# Substitutions in a nanobody against Bacteroidota TolB

Target, translocation protein TolB from Bacteroidota (possibly a single domain): MIGEGSFPKVSPDGKNITFVKYDLDKSKSRETGTLWIMSIEGDSPRQITDVNLGYATNPNWSPDSKNLIFQLTKKNKTDADIYVIDVNGENLRQYTVNKSNDFAPYWSIDDYIYFSSDRGAKASKYQIWRFKMKK

Starting nanobody, numbered sequentially like the target: QVQLQESGGGLVQAGGSLRLSCVASGRLPINTRLVWFRQAPGKERKFVAAIWLGDTQYAESVKGRFTISRDNAKNTVHLQMNSLKPEDTAVYYCHSLDLNLLEKYWGKGTQVTVSS

Co-folded model of the target and the binder:
Amino acid sequence: MIGEGSFPKVSPDGKNITFVKYDLDKSKSRETGTLWIMSIEGDSPRQITDVNLGYATNPNWSPDSKNLIFQLTKKNKTDADIYVIDVNGENLRQYTVNKSNDFAPYWSIDDYIYFSSDRGAKASKYQIWRFKMKK
Amino acid sequence: QVQLQESGGGLVQAGGSLRLSCVASGRLPINTRLVWFRQAPGKERKFVAAIWLGDTQYAESVKGRFTISRDNAKNTVHLQMNSLKPEDTAVYYCHSLDLNLLEKYWGKGTQVTVSS
Repeated sequence: MIGEGSFPKVSPDGKNITFVKYDLDKSKSRETGTLWIMSIEGDSPRQITDVNLGYATNPNWSPDSKNLIFQLTKKNKTDADIYVIDVNGENLRQYTVNKSNDFAPYWSIDDYIYFSSDRGAKASKYQIWRFKMKK
Repeated sequence: QVQLQESGGGLVQAGGSLRLSCVASGRLPINTRLVWFRQAPGKERKFVAAIWLGDTQYAESVKGRFTISRDNAKNTVHLQMNSLKPEDTAVYYCHSLDLNLLEKYWGKGTQVTVSS
């Protein structure tokens, strides 16, 4: 047992679950978050993101079940940005770079990335933004 | 140890409805994911619906027709199945997964048969 499991999401092909593991043992605060994948029946759990990358959370699947999209606050940063990683843990890619807080991404079947952001917002208001994934 | 017992299966005509229940004996940890799977004869067991802390997910083939819910007071998970089709015919299994310890349990299944 290595901390609290949260945010399970079933892949579009129905074969796998992604979830987040948090560190519960540093004075009971969540100081790290890593993404994990296991089979739909809960077998063969494996870690996808390195604990030293930072605080990864709120994963969702690409429509083809080959990628995870998620929010990440890198070490020494205070803002979250939107990232994508292959399900094998390789090819980490950053998709937002603003100083805004970007979170809760969703990858639609028609290849838009929707996310919440406080960019351009006044008084701490969050709005939904989107961009089209390039082919 | 947790034991899961399904009920509510049966024979129904296409277009009809059924409500499945799964009662857990023993204490389910709060961070438990509850799932319905189904298995047609000669086929692999397939995901149907899951609930975790009020969040729900559904297989694409059942979205809009099936609803999963949990009754914490009765330690029970339900699957409301509407607009049933012959391809929904299967044994339906209740499954629990503790996301902290990754411990899993299965029920024995309940048969659902949808006739044309």

All structures and binding effects were computed predictions, and none was measured.

## Arg33→Tyr

The predicted verdict on Arg33→Tyr in CDR1 was beneficial. Arginine had rested against target Pro8 and Ile17; tyrosine kept both and reached Val10. An aromatic ring probably suited this nonpolar patch better than a charged group, even though binder Asn31 lost its hydrogen bond to the target Gly5 backbone. This design became the reference.

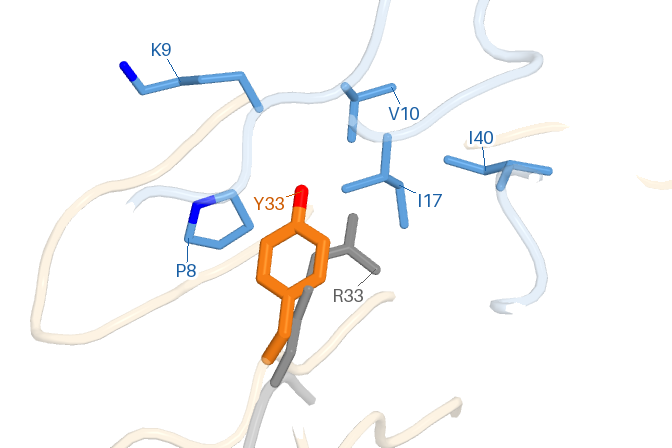
Arg33→Tyr beside target Pro8, Val10 and Ile17, with the old side chain gray, the new one orange and target residues blue. Dashes in these pictures mark polar contacts in a single prediction; the discussion ignores those that don't recur across predictions.

## Trp52→Val and Gln57→Tyr

Grafting Trp52→Val and Gln57→Tyr onto the reference loosened its predicted grip. In CDR2, tryptophan had covered target Ser6, Phe7 and Pro8, whereas valine reached only Pro8. Tyr57 still touched target Val10 but lacked glutamine's hydrogen bond to that backbone and its contact with Lys9. Either loss could have mattered, and neither substitution was kept.

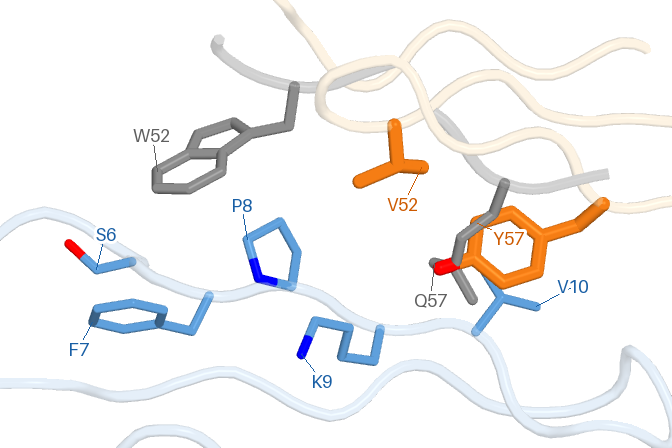
Trp52→Val and Gln57→Tyr along target Ser6 through Val10.

## Leu97→Ser

Carrying Leu97→Ser in CDR3, the binder was predicted to bind more weakly than the reference. Leucine had lain against target Met38 and Gly42, while serine made no lasting contact, probably being too short and polar. Nearby, binder Asn100 lost its hydrogen bond to the target Gly5 backbone. Leucine stayed.

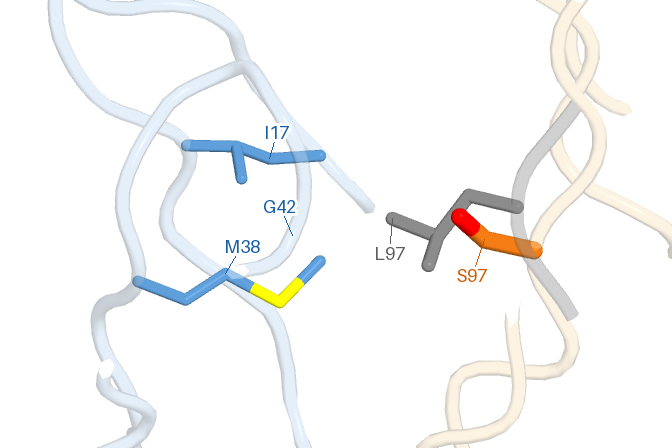
Leu97→Ser near target Ile17, Met38 and Gly42.

## Trp52→Arg and Lys104→Asp

With Trp52→Arg and Lys104→Asp, predicted binding deteriorated sharply. No reliable complex emerged, so the new contacts were unknown. The pair removed the ring covering target Ser6 through Pro8 and put a negative charge in CDR3 where lysine had formed a salt bridge with target Asp43. Both were plausible liabilities, and both were dropped.

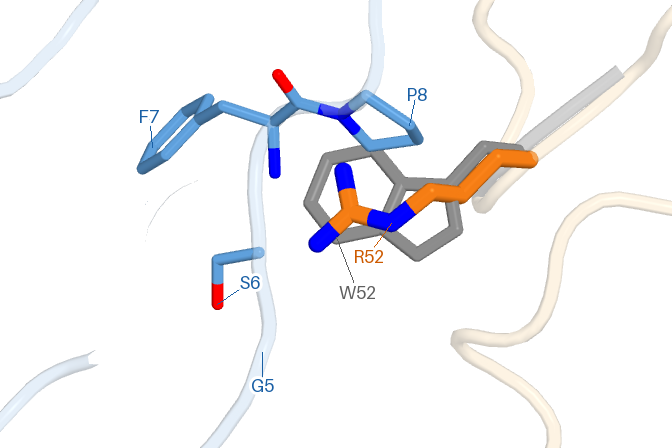
Trp52→Arg near target Ser6, Phe7 and Pro8, with the variant laid onto the reference pose.

## Tyr33→Glu and Gln57→Trp

With Tyr33→Glu and Gln57→Trp, the binder was expected to bind far less tightly. Its placement was too uncertain to interpret. Glutamate may have been unwelcome among target Pro8, Val10 and Ile17, and tryptophan may have been unable to reproduce glutamine's hydrogen bond to the Val10 backbone. The reference stood.

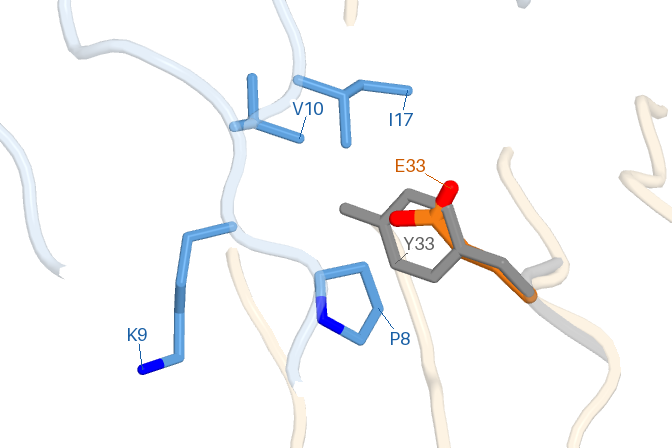
Tyr33→Glu near target Pro8, Val10 and Ile17, with the variant superimposed on the reference pose.

## Leu97→Pro

The modeled complex suggested that Leu97→Pro loosened binding. Proline touched target Ile17 instead of Met38 and Gly42. Binder Leu99 also left target Gly5 and Pro8, and Asn100 lost its bond to Gly5, so proline's constrained backbone may have disturbed CDR3. Being nonpolar was apparently not enough here, and leucine remained.

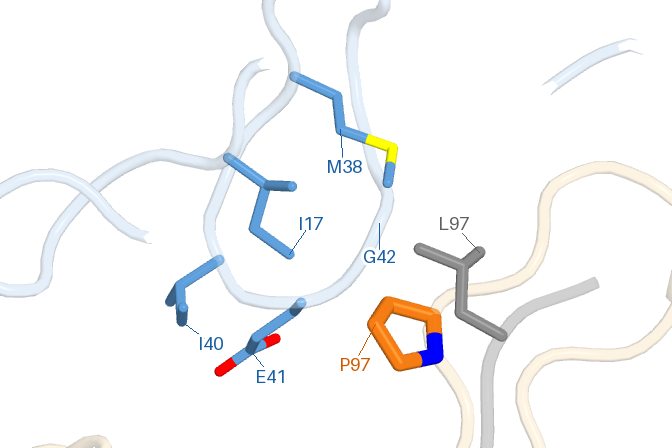
Leu97→Pro among target Ile17, Met38 and Gly42.

## Trp52→Thr and Gln57→Glu

Trp52→Thr with Gln57→Glu was predicted to be strongly detrimental. Glutamate preserved glutamine's contacts with target Lys9 and Val10, including the backbone hydrogen bond, but threonine retained only Pro8 from tryptophan's footprint. That pointed toward the missing ring, although a cost from the new charge could not be excluded. Neither was adopted.

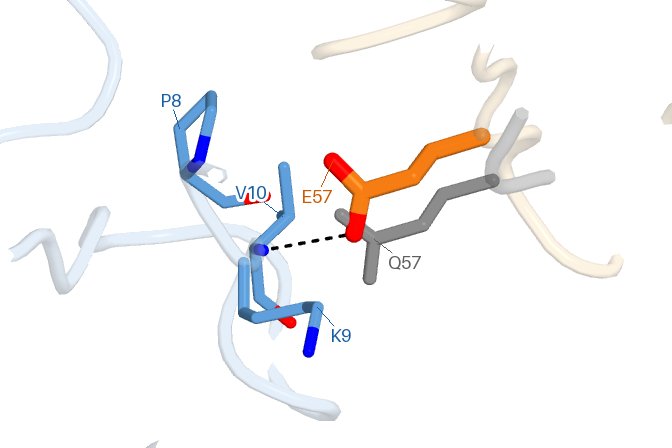
Gln57→Glu beside target Pro8, Lys9 and Val10.

## Leu102→Tyr and Lys104→Tyr

Introducing Leu102→Tyr and Lys104→Tyr into CDR3 greatly weakened the predicted grip. Tyr102 kept leucine's contact with target Pro45, added Phe19 and Met38, and hydrogen-bonded to Lys21. Tyr104 lay against target Glu41 and Gly42, giving up the Asp43 salt bridge. These largely expanded contacts did not explain so large a decline, and the pair was discarded.

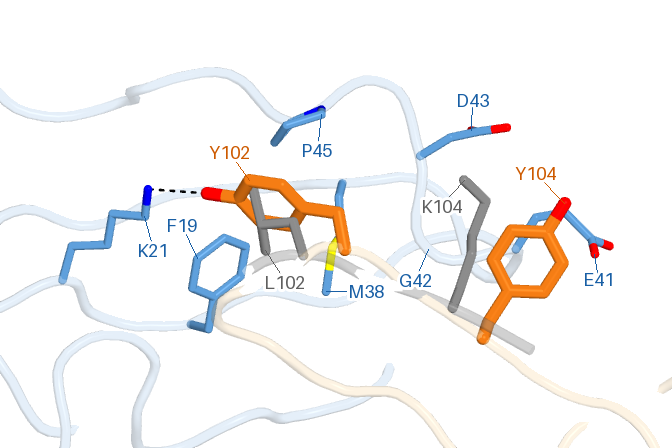
Leu102→Tyr and Lys104→Tyr near target Phe19, Lys21, Met38 and Glu41 through Asp43.

## Trp52→Ile and Lys104→Arg

The design with Trp52→Ile and Lys104→Arg was predicted to bind much more weakly than the reference. It yielded no trustworthy binding orientation. Arginine preserved the positive charge that had paired with target Asp43, making the loss of tryptophan's broad face the likelier cause, though this was not isolated. Both were set aside.

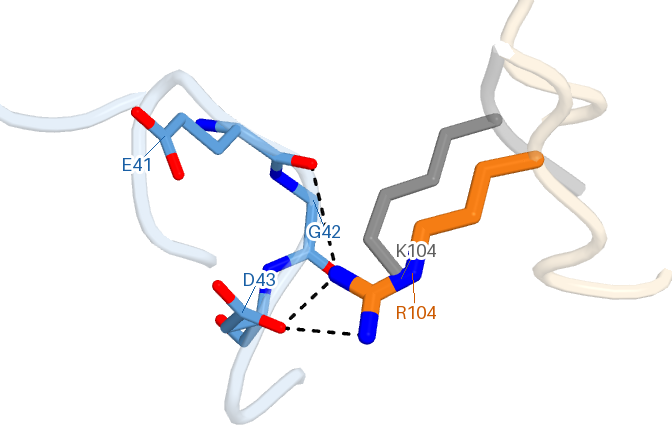
Lys104→Arg near target Glu41, Gly42 and Asp43.

## Gln57→Arg and Leu99→Val

For Gln57→Arg and Leu99→Val, computed binding fell far below the reference. The complex could not be placed with confidence. Arginine might have been repelled by target Lys9, while the shorter valine in CDR3 might have missed target Gly5 and Pro8, which leucine had reached. The reference was unchanged.

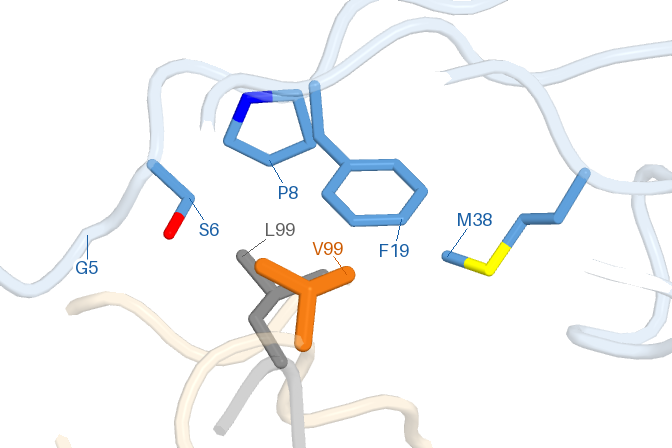
Leu99→Val near target Gly5, Pro8 and Phe19.

## Leu53→Tyr and Lys104→Val

With Leu53→Tyr and Lys104→Val, the binder was expected to bind more tightly. Position 53 in CDR2 had no persistent target contact before or after. Val104 touched target Glu41 and Gly42 and gave up the Asp43 salt bridge, which therefore appeared dispensable.

Elsewhere, binder Tyr33 gained contact with target Lys9 and a hydrogen bond to the Val10 backbone, and framework Lys63 hydrogen-bonded to target Tyr106. A subtle reseating may have helped, but neither substitution could be credited alone. Both entered the reference.

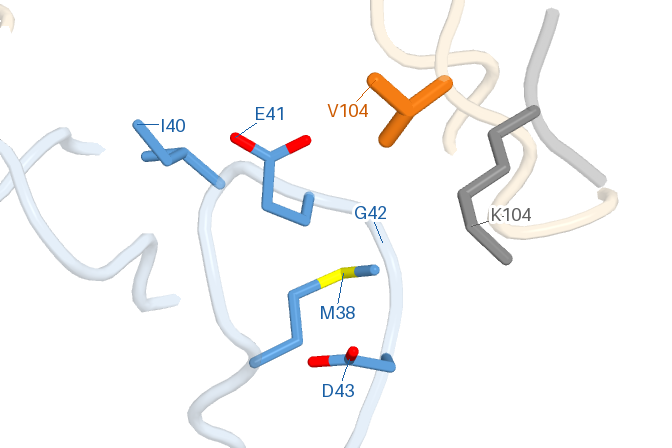
Lys104→Val beside target Glu41, Gly42 and Asp43.

## His95→Phe and Asn100→Tyr

The model indicated that His95→Phe and Asn100→Tyr, both in CDR3, tightened binding. Histidine had hydrogen-bonded to the target Ile40 backbone; phenylalanine instead nestled against Ile17 and Ile40, a reasonable match for two nonpolar side chains. Framework Trp106 shifted its hydrogen bond from target Glu41 to the Ile40 backbone. Tyr100 leaned on target Glu4, which asparagine had only grazed. Both were carried forward.

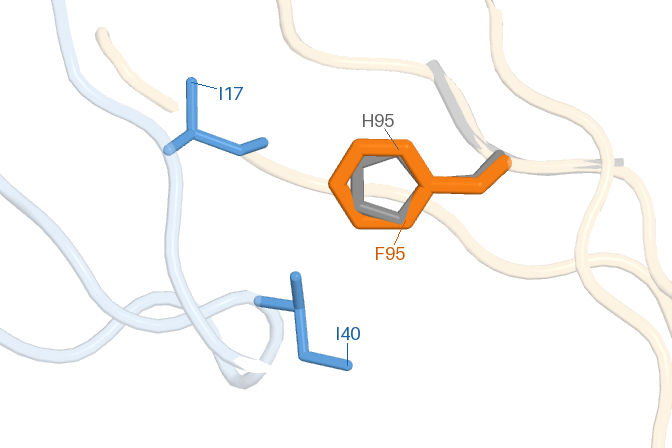
His95→Phe beside target Ile17 and Ile40.

## Asn31→His and Leu99→Ser

The predicted effect of Asn31→His with Leu99→Ser was detrimental. In CDR1, asparagine had again been hydrogen-bonding to the target Gly5 backbone, whereas histidine held no stable contact. Ser99 still bonded to Gly5 but lost leucine's nonpolar contacts with target Pro8 and Phe19. A new hydrogen bond from binder Tyr100 to target Glu4 apparently did not compensate, and neither substitution was retained.

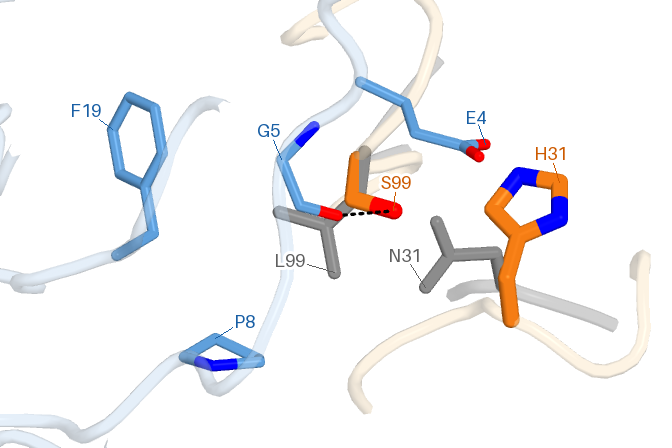
Leu99→Ser and Asn31→His around target Gly5, Pro8 and Phe19.

## Leu97→Arg

Placing Leu97→Arg in the reference severely loosened its predicted hold. Arginine kept target Met38 and hydrogen-bonded to the Ile40 backbone, but both it and binder Phe95 lost contact with target Ile17. A long, charged side chain probably disrupted this hydrophobic cluster. As with serine and proline, the inference was that leucine's shape and nonpolar character both mattered, and it stayed.

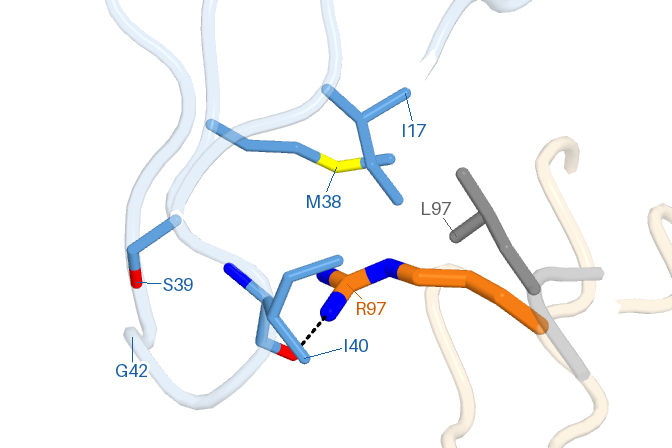
Leu97→Arg near target Ile17, Met38 and Ile40.

## Trp52→Arg

With Trp52→Arg alone, the binder was predicted to bind far more weakly. The nanobody adopted a different pose, with arginine against target Tyr22 instead of Ser6, Phe7 and Pro8. This suggested that tryptophan anchored the orientation, and that its loss could have sufficed to undermine the earlier pairing with Lys104→Asp. Tryptophan was kept.

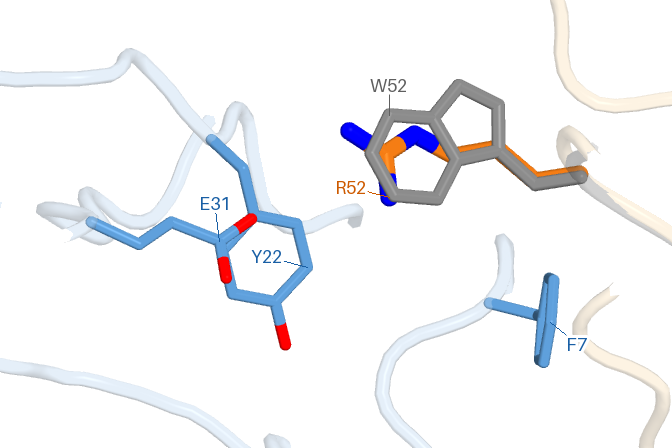
Trp52→Arg with target Phe7, Tyr22 and Glu31, showing the old binder laid onto the new pose.

## Tyr100→Arg

After Tyr100→Arg, predicted binding held roughly steady. Arginine lay against target Glu4 as tyrosine had, and no salt bridge appeared despite the opposite charges. The position seemed tolerant, hinting that Phe95 had contributed more to the earlier paired gain without establishing it. The reference kept tyrosine.

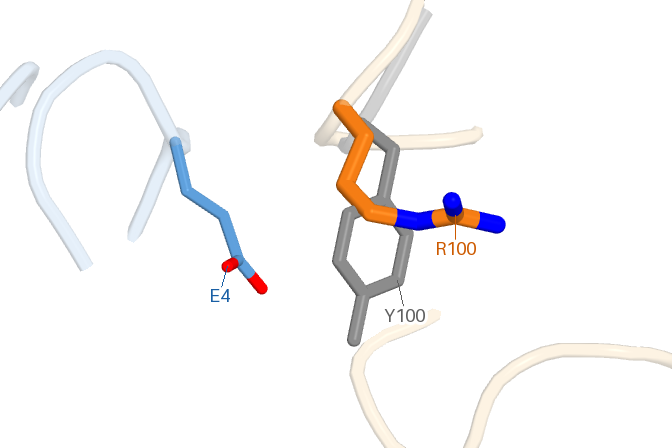
Tyr100→Arg beside target Glu4.

## Trp52→Leu and Leu102→Asp

With Trp52→Leu and Leu102→Asp, the binder was expected to bind much less tightly. Leu52 retained target Phe7 and Pro8 but missed Ser6. Asp102 traded leucine's contact with target Phe19 for Met38, Pro45 and a salt bridge with Lys21. Binder Tyr33 also lost its hydrogen bond to the target Val10 backbone. The new charge pair apparently could not offset these losses, and both substitutions were rejected.

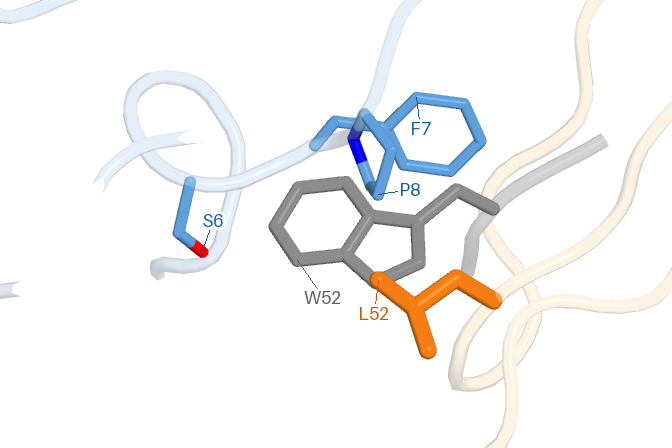
Trp52→Leu beside target Ser6, Phe7 and Pro8.

## The resulting design

The best design combined Arg33→Tyr, Leu53→Tyr, His95→Phe, Asn100→Tyr and Lys104→Val. It formed a confidently modeled interface and was predicted to bind far better than the starting nanobody.

Final sequence: QVQLQESGGGLVQAGGSLRLSCVASGRLPINTYLVWFRQAPGKERKFVAAIWYGDTQYAESVKGRFTISRDNAKNTVHLQMNSLKPEDTAVYYCFSLDLYLLEVYWGKGTQVTVSS

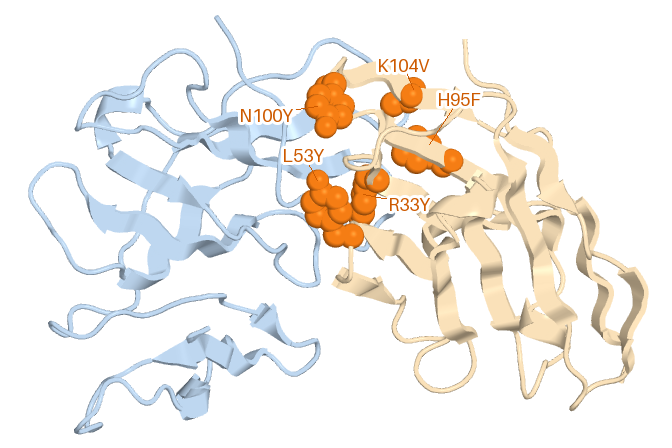
The final complex, with the target pale blue, the binder pale orange and side chains that differ from the start as orange spheres.

## What the predictions favored

The predictions favored aromatic and aliphatic side chains over the target's nonpolar surface. Binder Trp52 covered target Ser6 through Pro8, and every design replacing it fared worse, although only arginine was tested alone. Tyr33 suited target Pro8, Val10 and Ile17. In CDR3, Phe95 met target Ile17 and Ile40, Leu97 met Ile17 and Met38, and Leu99 and Leu102 covered Phe19.

Hydrogen bonds to the target backbone accompanied this core: binder Asn31 and Leu99 to Gly5, Tyr33 and Gln57 to Val10, and Trp106 to Ile40. Framework Phe37 and Phe47 added nonpolar contact with target Val10. Support for keeping Asn31, Gln57, Leu99 and Leu102 came only from paired substitutions.

Binder position 100 accepted tyrosine or arginine, and valine served at 104 without a salt bridge. The predictions argued against replacing Trp52, putting serine, proline or arginine at 97, and trading the nonpolar core's contacts for extra hydrogen bonds or charge pairs.